Notebook: an antibody Fv against a bacterial cytoplasmic protein

The target is a cytoplasmic protein from bacteria, and the chain used here may be only one domain of it.

Target sequence: MDHSTPSRKELIELAHYRMPFGKYKGRLLYELPLPYLVWFRGKGFPPGKLGRNLQIVFGMKENGLEGMLARIRKEFPRQNP

The binder is an antibody Fv, with a heavy chain (HC) and a light chain (LC). Residues are numbered sequentially along each chain, not by an antibody scheme.

Starting design: VH: QVQLVQSGAEVKKPGSSVKVSCKASGGNFSYMIISWVRQAPGQGLEWMGWINVLIRLTNYAQKFQGRVIITADESSNTAYMELNSLKSEDTAVYYCAKLLFNFVVSSPKSPFGSFDIWGQGTMVTVSS VL: DIVLTQTPLSLPVSLGDQASISCRSSQSLVNKNGLTFLHWYLQKPGQSPKLLIYKVSNRASGVPDRFSGSGSGTDFTLKISRVEAEDLGVYFCSQKGSDGTYTFGAGTKLELK

The predicted pose of the binder on its target:
């Protein structure tokens, strides 16, 4: 709670973060459908890092900024292809 | 209470460069996205590009790609726009503007993806 | 490469008139999440632009209800039900692309006859 705004490292990590379970397991979080994120908001986001990351992705989609995560992923690729 | 204060007017010769500064006060500069928008005399607004300060990622309008460089200095809370190879048609008022967004709170009340705070503008005149 | 075409470029009015300003996009502004980032700004003489309407139809804070926005897809309209002196200036539509790029219309000058 004391760090509601992601750090540079956290934002880069989020751009590579994949859904760990459920209907969209393995999909990048920023590629999740907006209705799915709306469902989580109504139900309650999961605790911990996943829930925080889903909230950030939801907010970025609502700001029209989700393409920034795609751009970050391109500019800061993971080192292990 | 975020304010954006820009550097003063400049007169430049064709072929030279100009670097306009935009100092932020209030808020947290590292988490700002700063855009640059220009307005030629009697003309409309023209978006040039933005910088996401946190990750130092820039996005430029195609028209300015290769001529514009947008940077940020977190130690001085200042963004810069440098425009190279100036021509008389680059005579304009240059504005910086802060993009409104929130990383965590999704709120339909906030005007997402719009420019909520603008600098006062910097007149750049390019003449022989 | 989205082009926003505003009409008219100049709109002479008398105070109390209804005014209507059109913004047409070269392609649909509905993104893959079903959102449209079409905004309207007012620039009064000697001032920086100020946000008026965001996401097609939402009034920014402090904007009177005589201002309304409408439209979808490629065609958008700003209406002023009864023009007041403080409404004079240049109105710009803008759009935000999914890639984070922005474009502005050329502007519509609302001025007294």
């Amino acid at each position: 709670m004391d760090h509601s705004t992601p750090s540079r490292k956290e934002l880069i990590e989020l751009a590579h973060y994949r859904m760990p379970f459920g209907k969209y397991k393995g999909r990048l979080l920023y590629e999740l459908p907006l209705p799915y994120l709306v469902w989580f908001r109504g139900k309650g986001f999961p605790p911990g890092k996943l829930g925080r990351n889903l909230q950030i992705v939801f907010g970025m989609k609502e700001n029209g900024l989700e393409g920034m995560l795609a751009r970050i992923r391109k500019e800061f690729p993971r080192q292990n292809p | 209470q975020v304010q954006l204060v820009q550097s003063g007017a400049e007169v430049k010769k064709p072929g030279s460069s100009v670097k306009v500064s935009c100092k932020a006060s209030g808020g947290n500069f590292s988490y700002m996205i700063i855009s640059w928008v220009r307005q030629a005399p009697g003309q409309g607004l023209e978006w040039m590009g933005w910088i996401n300060v946190l990750i130092r990622l820039t996005n430029y309008a195609q028209k300015f790609q290769g001529r514009v460089i947008i940077t940020a200095d977190e130690s001085s809370n200042t963004a810069y726009m440098e425009l190279n190879s100036l021509k008389s048609e680059d005579t304009a008022v240059y504005y910086c503007a802060k993009l409104l967004f929130n990383f965590v709170v999704s709120s339909p009340k906030s005007p997402f993806g719009s420019f909520d705070i603008w600098g006062q503008g910097t007149m750049v005149t390019v003449s022989s | 490469d989205i082009v926003l075409t505003q009409t008219p470029l100049s709109l002479p009015v008398s105070l109390g008139d209804q005014a209507s300003i059109s913004c047409r996009s070269s392609q649909s502004l509905v993104n893959k999440n079903g959102l449209t980032f079409l905004h309207w700004y007012l620039q009064k003489p000697g001032q920086s632009p100020k946000l008026l309407i965001y996401k097609v139809s939402n009034r920014a804070s402090g904007v009177p209800d005589r201002f309304s926005g409408s439209g979808s897809g490629t065609d958008f309209t700003l209406k002023i039900s009864r023009v007041e002196a403080e409404d004079l200036g240049v109105y710009f539509c803008s759009q935000k692309g999914s890639d984070g790029t922005y474009t502005f219309g050329a502007g519509t000058k609302l001025e007294l006859k």

No lab measurement stands behind these notes: the structures are computed, and so is every call on whether a mutation helps or hurts.

In the starting model, the HC covers most of the site. From CDR-H2, W50 and N52 rest on target M68, L54 lies against R8, and I55 touches I72 while its backbone hydrogen-bonds to R8. L57 sits on R71 and E75. From CDR-H3, F103 reaches into a mostly greasy patch formed by T5, P6, L11 and M60, while L99 and F101 meet L65. The LC holds the other edge: N33 and F37 of CDR-L1, K55 of CDR-L2 and K96 of CDR-L3 lie along target residues 61 to 66, with N33 also touching L34.

The first mutant is HC R56T with LC K32R. In the parent, R56 in CDR-H2 only grazes target R8, and K32 in CDR-L1 lies against E66. Bottom line on R56T/K32R: predicted binding is unaffected, so the starting design stays the parent. T56 still only grazes R8, while R32 forms a salt bridge with E66. Lysine and arginine are both positive, so the swap probably offers E66 little that is new.

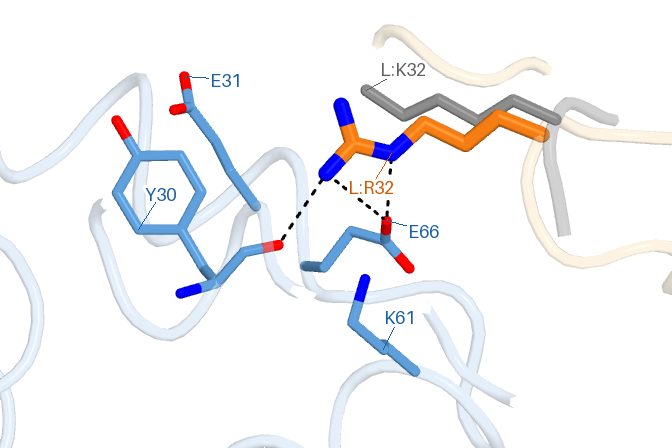
LC K32R near target residues Y30, E31, K61 and E66, with the old side chain gray, the new one orange and the target blue. Throughout, dashed lines are the polar contacts of just the one model drawn; the discussion ignores those that don't recur across predictions.

Next is LC N33D. N33, in CDR-L1, touches target L34 and hydrogen-bonds to E66. For N33D, predicted binding to the target is steady, and the mutation is not kept. D33 gains a salt bridge with K61 and a hydrogen bond to the backbone of L34, but its negative charge now sits close to E66. The attraction and the repulsion plausibly offset each other.

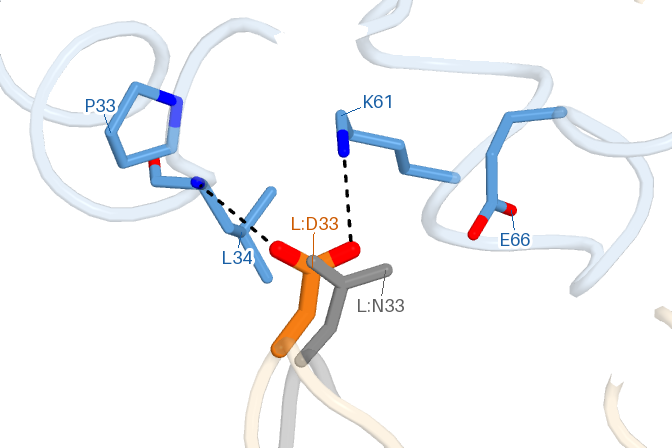
LC N33D near target residues P33, L34, K61 and E66.

The next mutant is HC F103P, in the middle of CDR-H3. F103 touches T5, P6, L11 and M60 of the target. Benchmarked against the running best, the F103P variant ranks equally for predicted binding, and the parent is unchanged. P103 is smaller and keeps only P6 and I56. Nearby, F101 picks up M60 and the V104 backbone bonds to Q55, while the N102 backbone loses its bond to N63. Those gains may make up for the lost ring, though the contacts don't settle it.

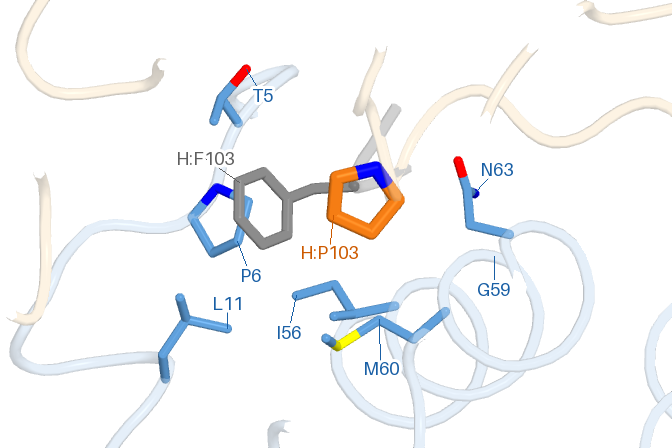
HC F103P near target residues T5, P6, L11, I56, G59, M60 and N63.

Two HC mutations then come together, N52F in CDR-H2 and F101Y in CDR-H3. N52 rests on target M68, and F101 lies on N63 and L65. Affinity for the target after N52F/F101Y: improved, by prediction. This mutant becomes the parent. F52 covers L11 as well as M68, whereas Y101 only skims T5, N63 and L65. The backbone bond from I55 to R8 is lost, though the I55 side chain now rests on R8. A large aromatic ring suits L11 and M68 better than a small polar asparagine, which may explain the gain, but this pair alone can't say which mutation matters.

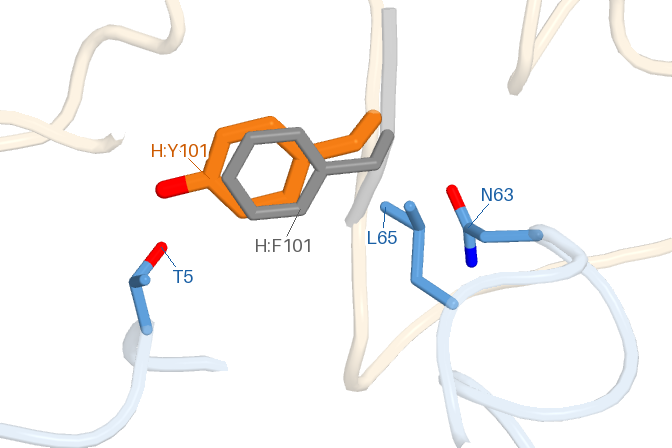
HC F101Y near target residues T5, N63 and L65.

LC N33D is tried again, now on the N52F/F101Y parent. Here N33 touches L34 and K61 and hydrogen-bonds to E66. With N33D applied, binding to the target is presumably maintained, and the parent stands. D33 again pairs with K61 and bonds to the backbone of L34, again with E66 close by. The neighboring LC K32 now forms a salt bridge with E66. The likely reading is the same as before: a favorable charge contact balanced by an unfavorable one.

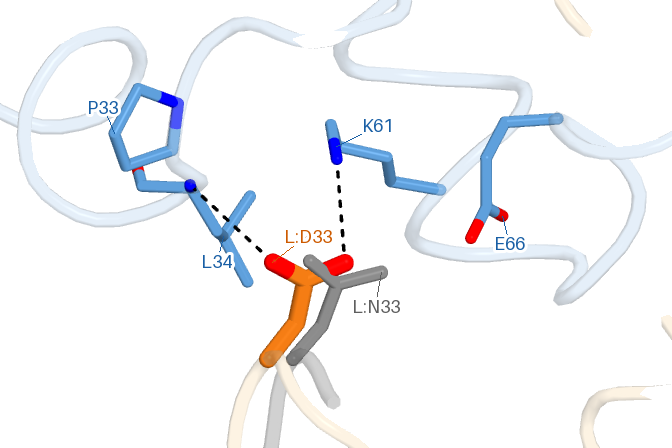
LC N33D on the N52F/F101Y parent, near target residues P33, L34, K61 and E66.

HC F103K returns to the middle of CDR-H3. In this parent, F103 touches P6, M60 and L65. Here's what F103K does to this binder: it is predicted to lower affinity. The mutation is dropped. K103 keeps only a contact with T5, and LC K96 no longer touches G64 or L65 with its side chain. A charged lysine probably fits poorly where the phenylalanine met mostly greasy residues.

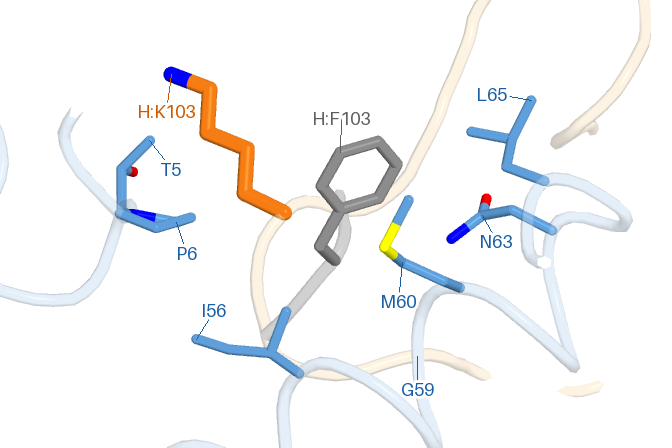
HC F103K near target residues T5, P6, I56, G59, M60, N63 and L65.

HC Y101F puts the original phenylalanine back while N52F stays. Y101 only skims T5, N63 and L65. Bottom line on Y101F: predicted binding is unaffected, and Y101 remains in the parent. F101 rests more firmly on L65, while F103 lets go of that same residue. This mutant differs from the starting design only by N52F, yet it ranks level with the double mutant. That suggests N52F accounts for most of the earlier gain and that the tyrosine hydroxyl matters little.

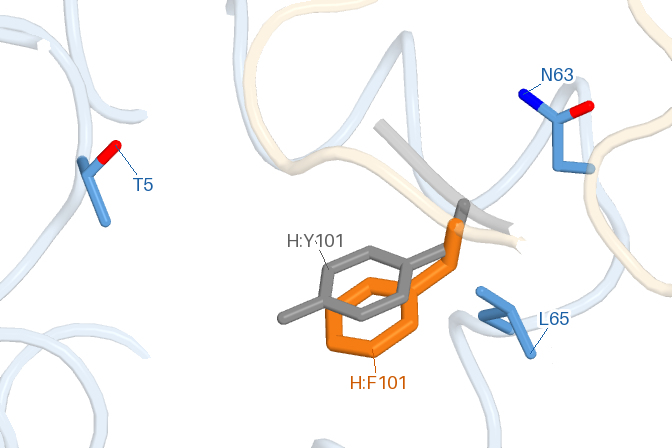
HC Y101F near target residues T5, N63 and L65.

HC I55F is next, in CDR-H2. I55 lies against R8 and I72 of the target. For I55F, predicted binding to the target is higher, and the mutation is carried forward. The parent now holds N52F, F101Y and I55F. F55 keeps R8 and I72 and adds L11, I12 and F76. Some neighbors give ground, with F52 losing L11 and F103 losing L65. The larger aromatic side chain probably helps by covering more greasy surface than isoleucine can.

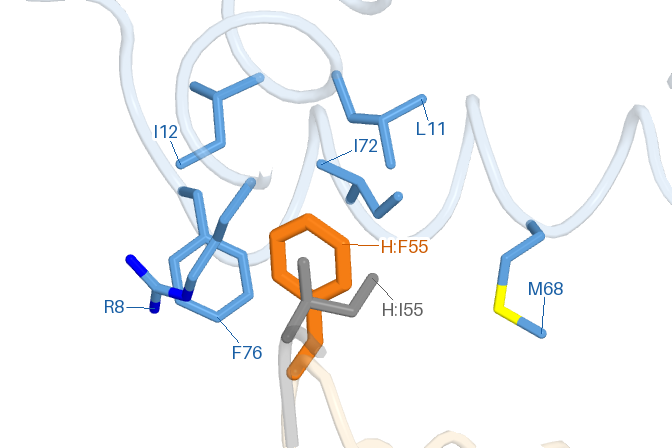
HC I55F near target residues R8, L11, I12, M68, I72 and F76.

The next mutant pairs HC L99V with HC S106R, both in CDR-H3. L99 rests on target L65, and S106 only brushes R41. Benchmarked against the running best, the L99V/S106R variant ranks equally for predicted binding, so neither mutation is kept. V99 has no lasting contact with the target, and R106 moves to a glancing touch on S4. Valine is shorter than leucine, which may be why L65 is lost. At this level of prediction, that loss goes unpunished.

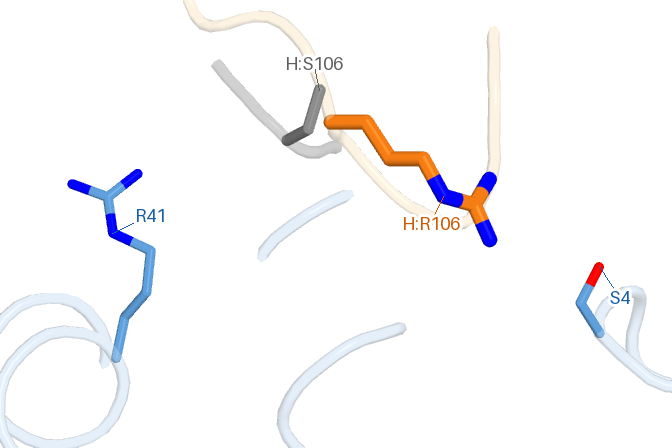
HC S106R near target residues S4 and R41.

LC N33D comes back on the newer parent, where N33 touches L34 and K61 and hydrogen-bonds to E66. Affinity for the target after N33D: unchanged, as predicted, and N33 stays. D33 touches the same two residues, pairs with K61, bonds to the backbone of L34 and again sits near E66. The opposing charges on the target remain the simplest explanation.

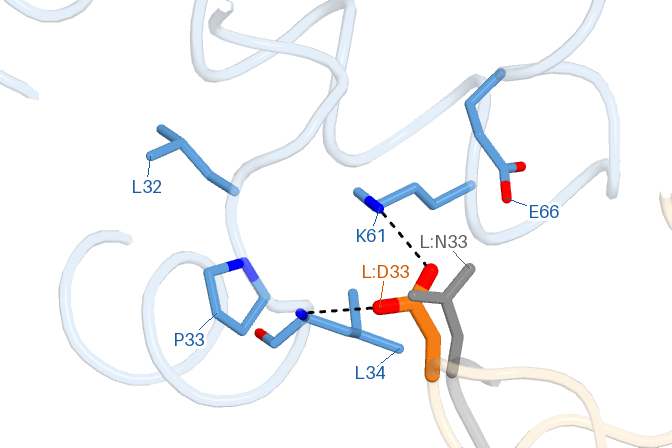
LC N33D on the parent carrying I55F, near target residues L32, P33, L34, K61 and E66.

HC V104I is a small change in CDR-H3. V104 lies against target Q55. With V104I applied, binding to the target is presumably maintained, and the parent stands. I104 also lies against Q55. The two side chains are both greasy and differ little in size, so a level result is unsurprising.

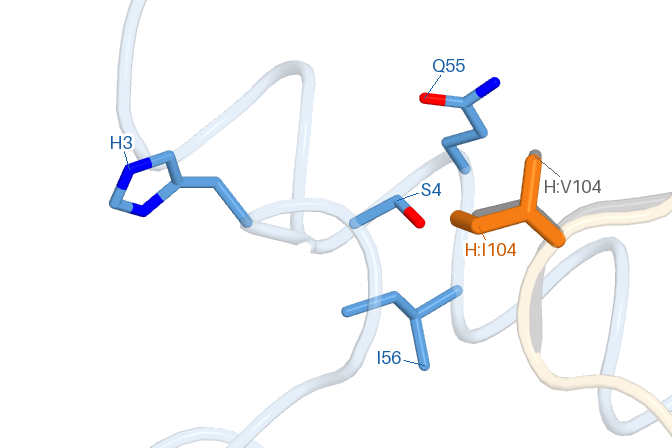
HC V104I near target residues H3, S4, Q55 and I56.

HC N102Y and HC S106I are made together, again in CDR-H3. N102 holds target N63 through its backbone, and S106 brushes R41. Here's what N102Y/S106I does to this binder: it is predicted to keep affinity unchanged. Neither mutation is carried forward. Y102 keeps the backbone bond to N63, and I106 has no lasting contact. Since the bond at 102 doesn't come from the side chain, a new side chain there probably has little to disturb.

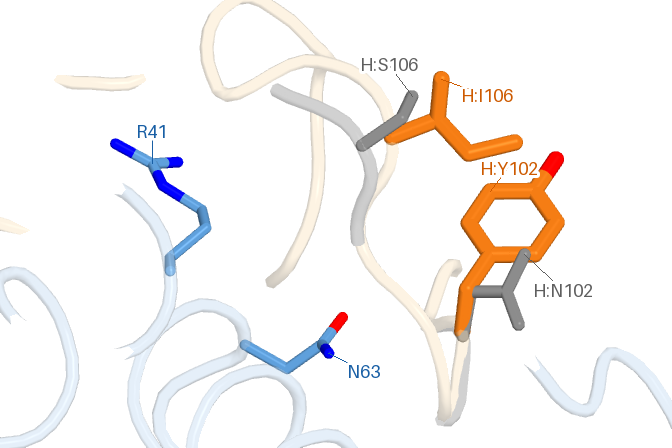
HC N102Y and HC S106I near target residues R41 and N63.

HC N102S tests the same position alone, with the N102 backbone again bonded to N63. Bottom line on N102S: predicted binding is unaffected, and N102 stays. S102 keeps the bond, although F103 next door loses its touch on I56. As with tyrosine, the backbone seems to do the work here.

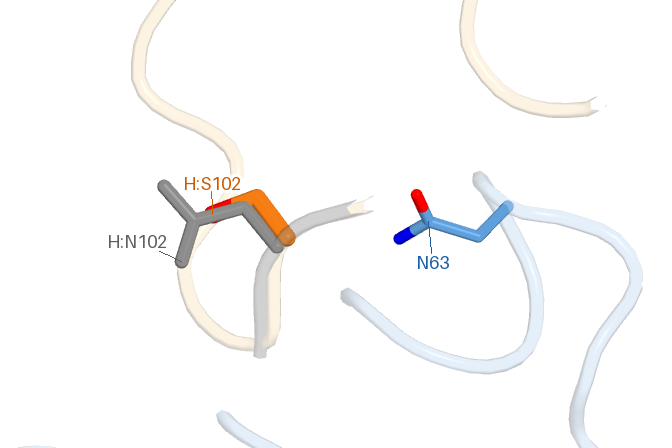
HC N102S near target residue N63.

HC F112I in CDR-H3 is joined with LC N33D. F112 lies on target N63, and N33 has its usual contacts with L34, K61 and E66. For F112I/N33D, predicted binding to the target is steady, so the parent holds. I112 still lies on N63, and D33 again pairs with K61 close to E66. LC K55 also gains a salt bridge with E62. Isoleucine seems to be greasy and bulky enough to stand in for the ring.

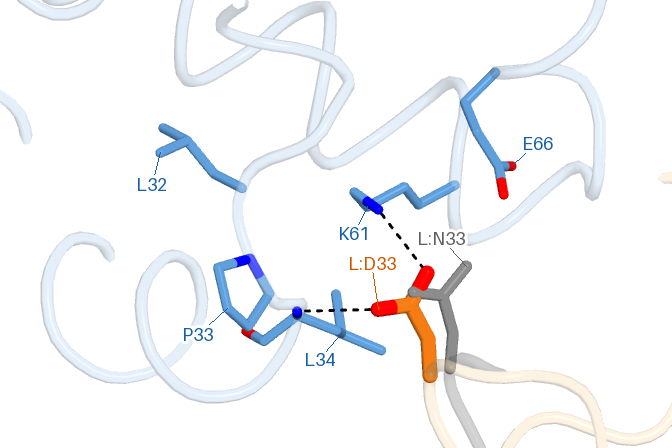
LC N33D, made together with HC F112I, near target residues L32, P33, L34, K61 and E66.

HC F112H changes that CDR-H3 position by itself. F112 rests on N63. Benchmarked against the running best, the F112H variant ranks equally for predicted binding, and F112 is retained. H112 rests on N63 too. The kept contact fits the level result, and N63 is polar, so it may have no strong need for a greasy partner.

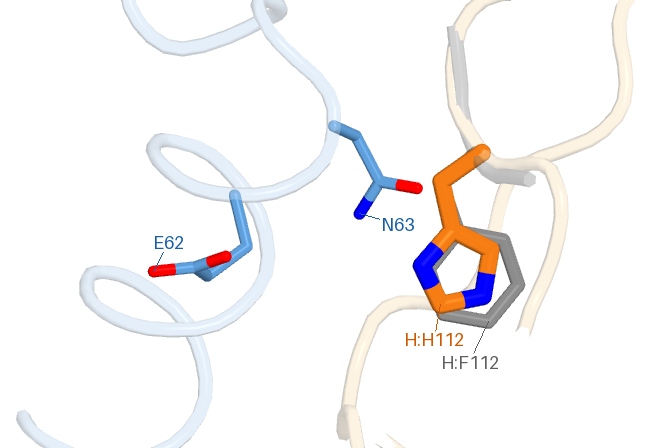
HC F112H near target residues E62 and N63.

The overall best is therefore the starting design with HC N52F, F101Y and I55F. It is predicted to bind far better than the start, and its modelled interface is confident, but whether it really binds is unknown.

Best design: VH: QVQLVQSGAEVKKPGSSVKVSCKASGGNFSYMIISWVRQAPGQGLEWMGWIFVLFRLTNYAQKFQGRVIITADESSNTAYMELNSLKSEDTAVYYCAKLLYNFVVSSPKSPFGSFDIWGQGTMVTVSS VL: DIVLTQTPLSLPVSLGDQASISCRSSQSLVNKNGLTFLHWYLQKPGQSPKLLIYKVSNRASGVPDRFSGSGSGTDFTLKISRVEAEDLGVYFCSQKGSDGTYTFGAGTKLELK

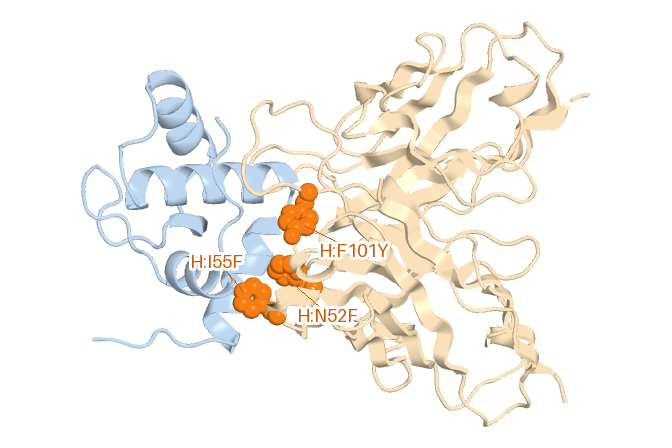
The whole complex, with the target pale blue, the binder pale orange and the side chains that differ from the start shown as orange spheres.

What the predictions favor for this target is a greasy, aromatic HC surface. Position 55 does best with phenylalanine, which spans R8, L11, I12, I72 and F76. Position 52 also appears to want a large aromatic over M68, judging from the paired mutant and the later return to F101. Position 103 sits among T5, P6, L11, I56 and M60. It should stay nonpolar: lysine is the one to avoid, and proline is tolerated, at least in the starting design. W50, L54 and L57 add greasy contacts but are never varied, so their importance is untested.

Other positions look forgiving. HC 101 takes phenylalanine or tyrosine, HC 104 takes valine or isoleucine, and HC 112 takes phenylalanine, histidine or, alongside N33D, isoleucine. HC 102 works through its backbone, so its side chain is fairly free. On the LC, F37, K55 and K96 hold residues 62 to 65 but are also untested. At LC 33, aspartate gains K61 but crowds E66, and it never improves on asparagine.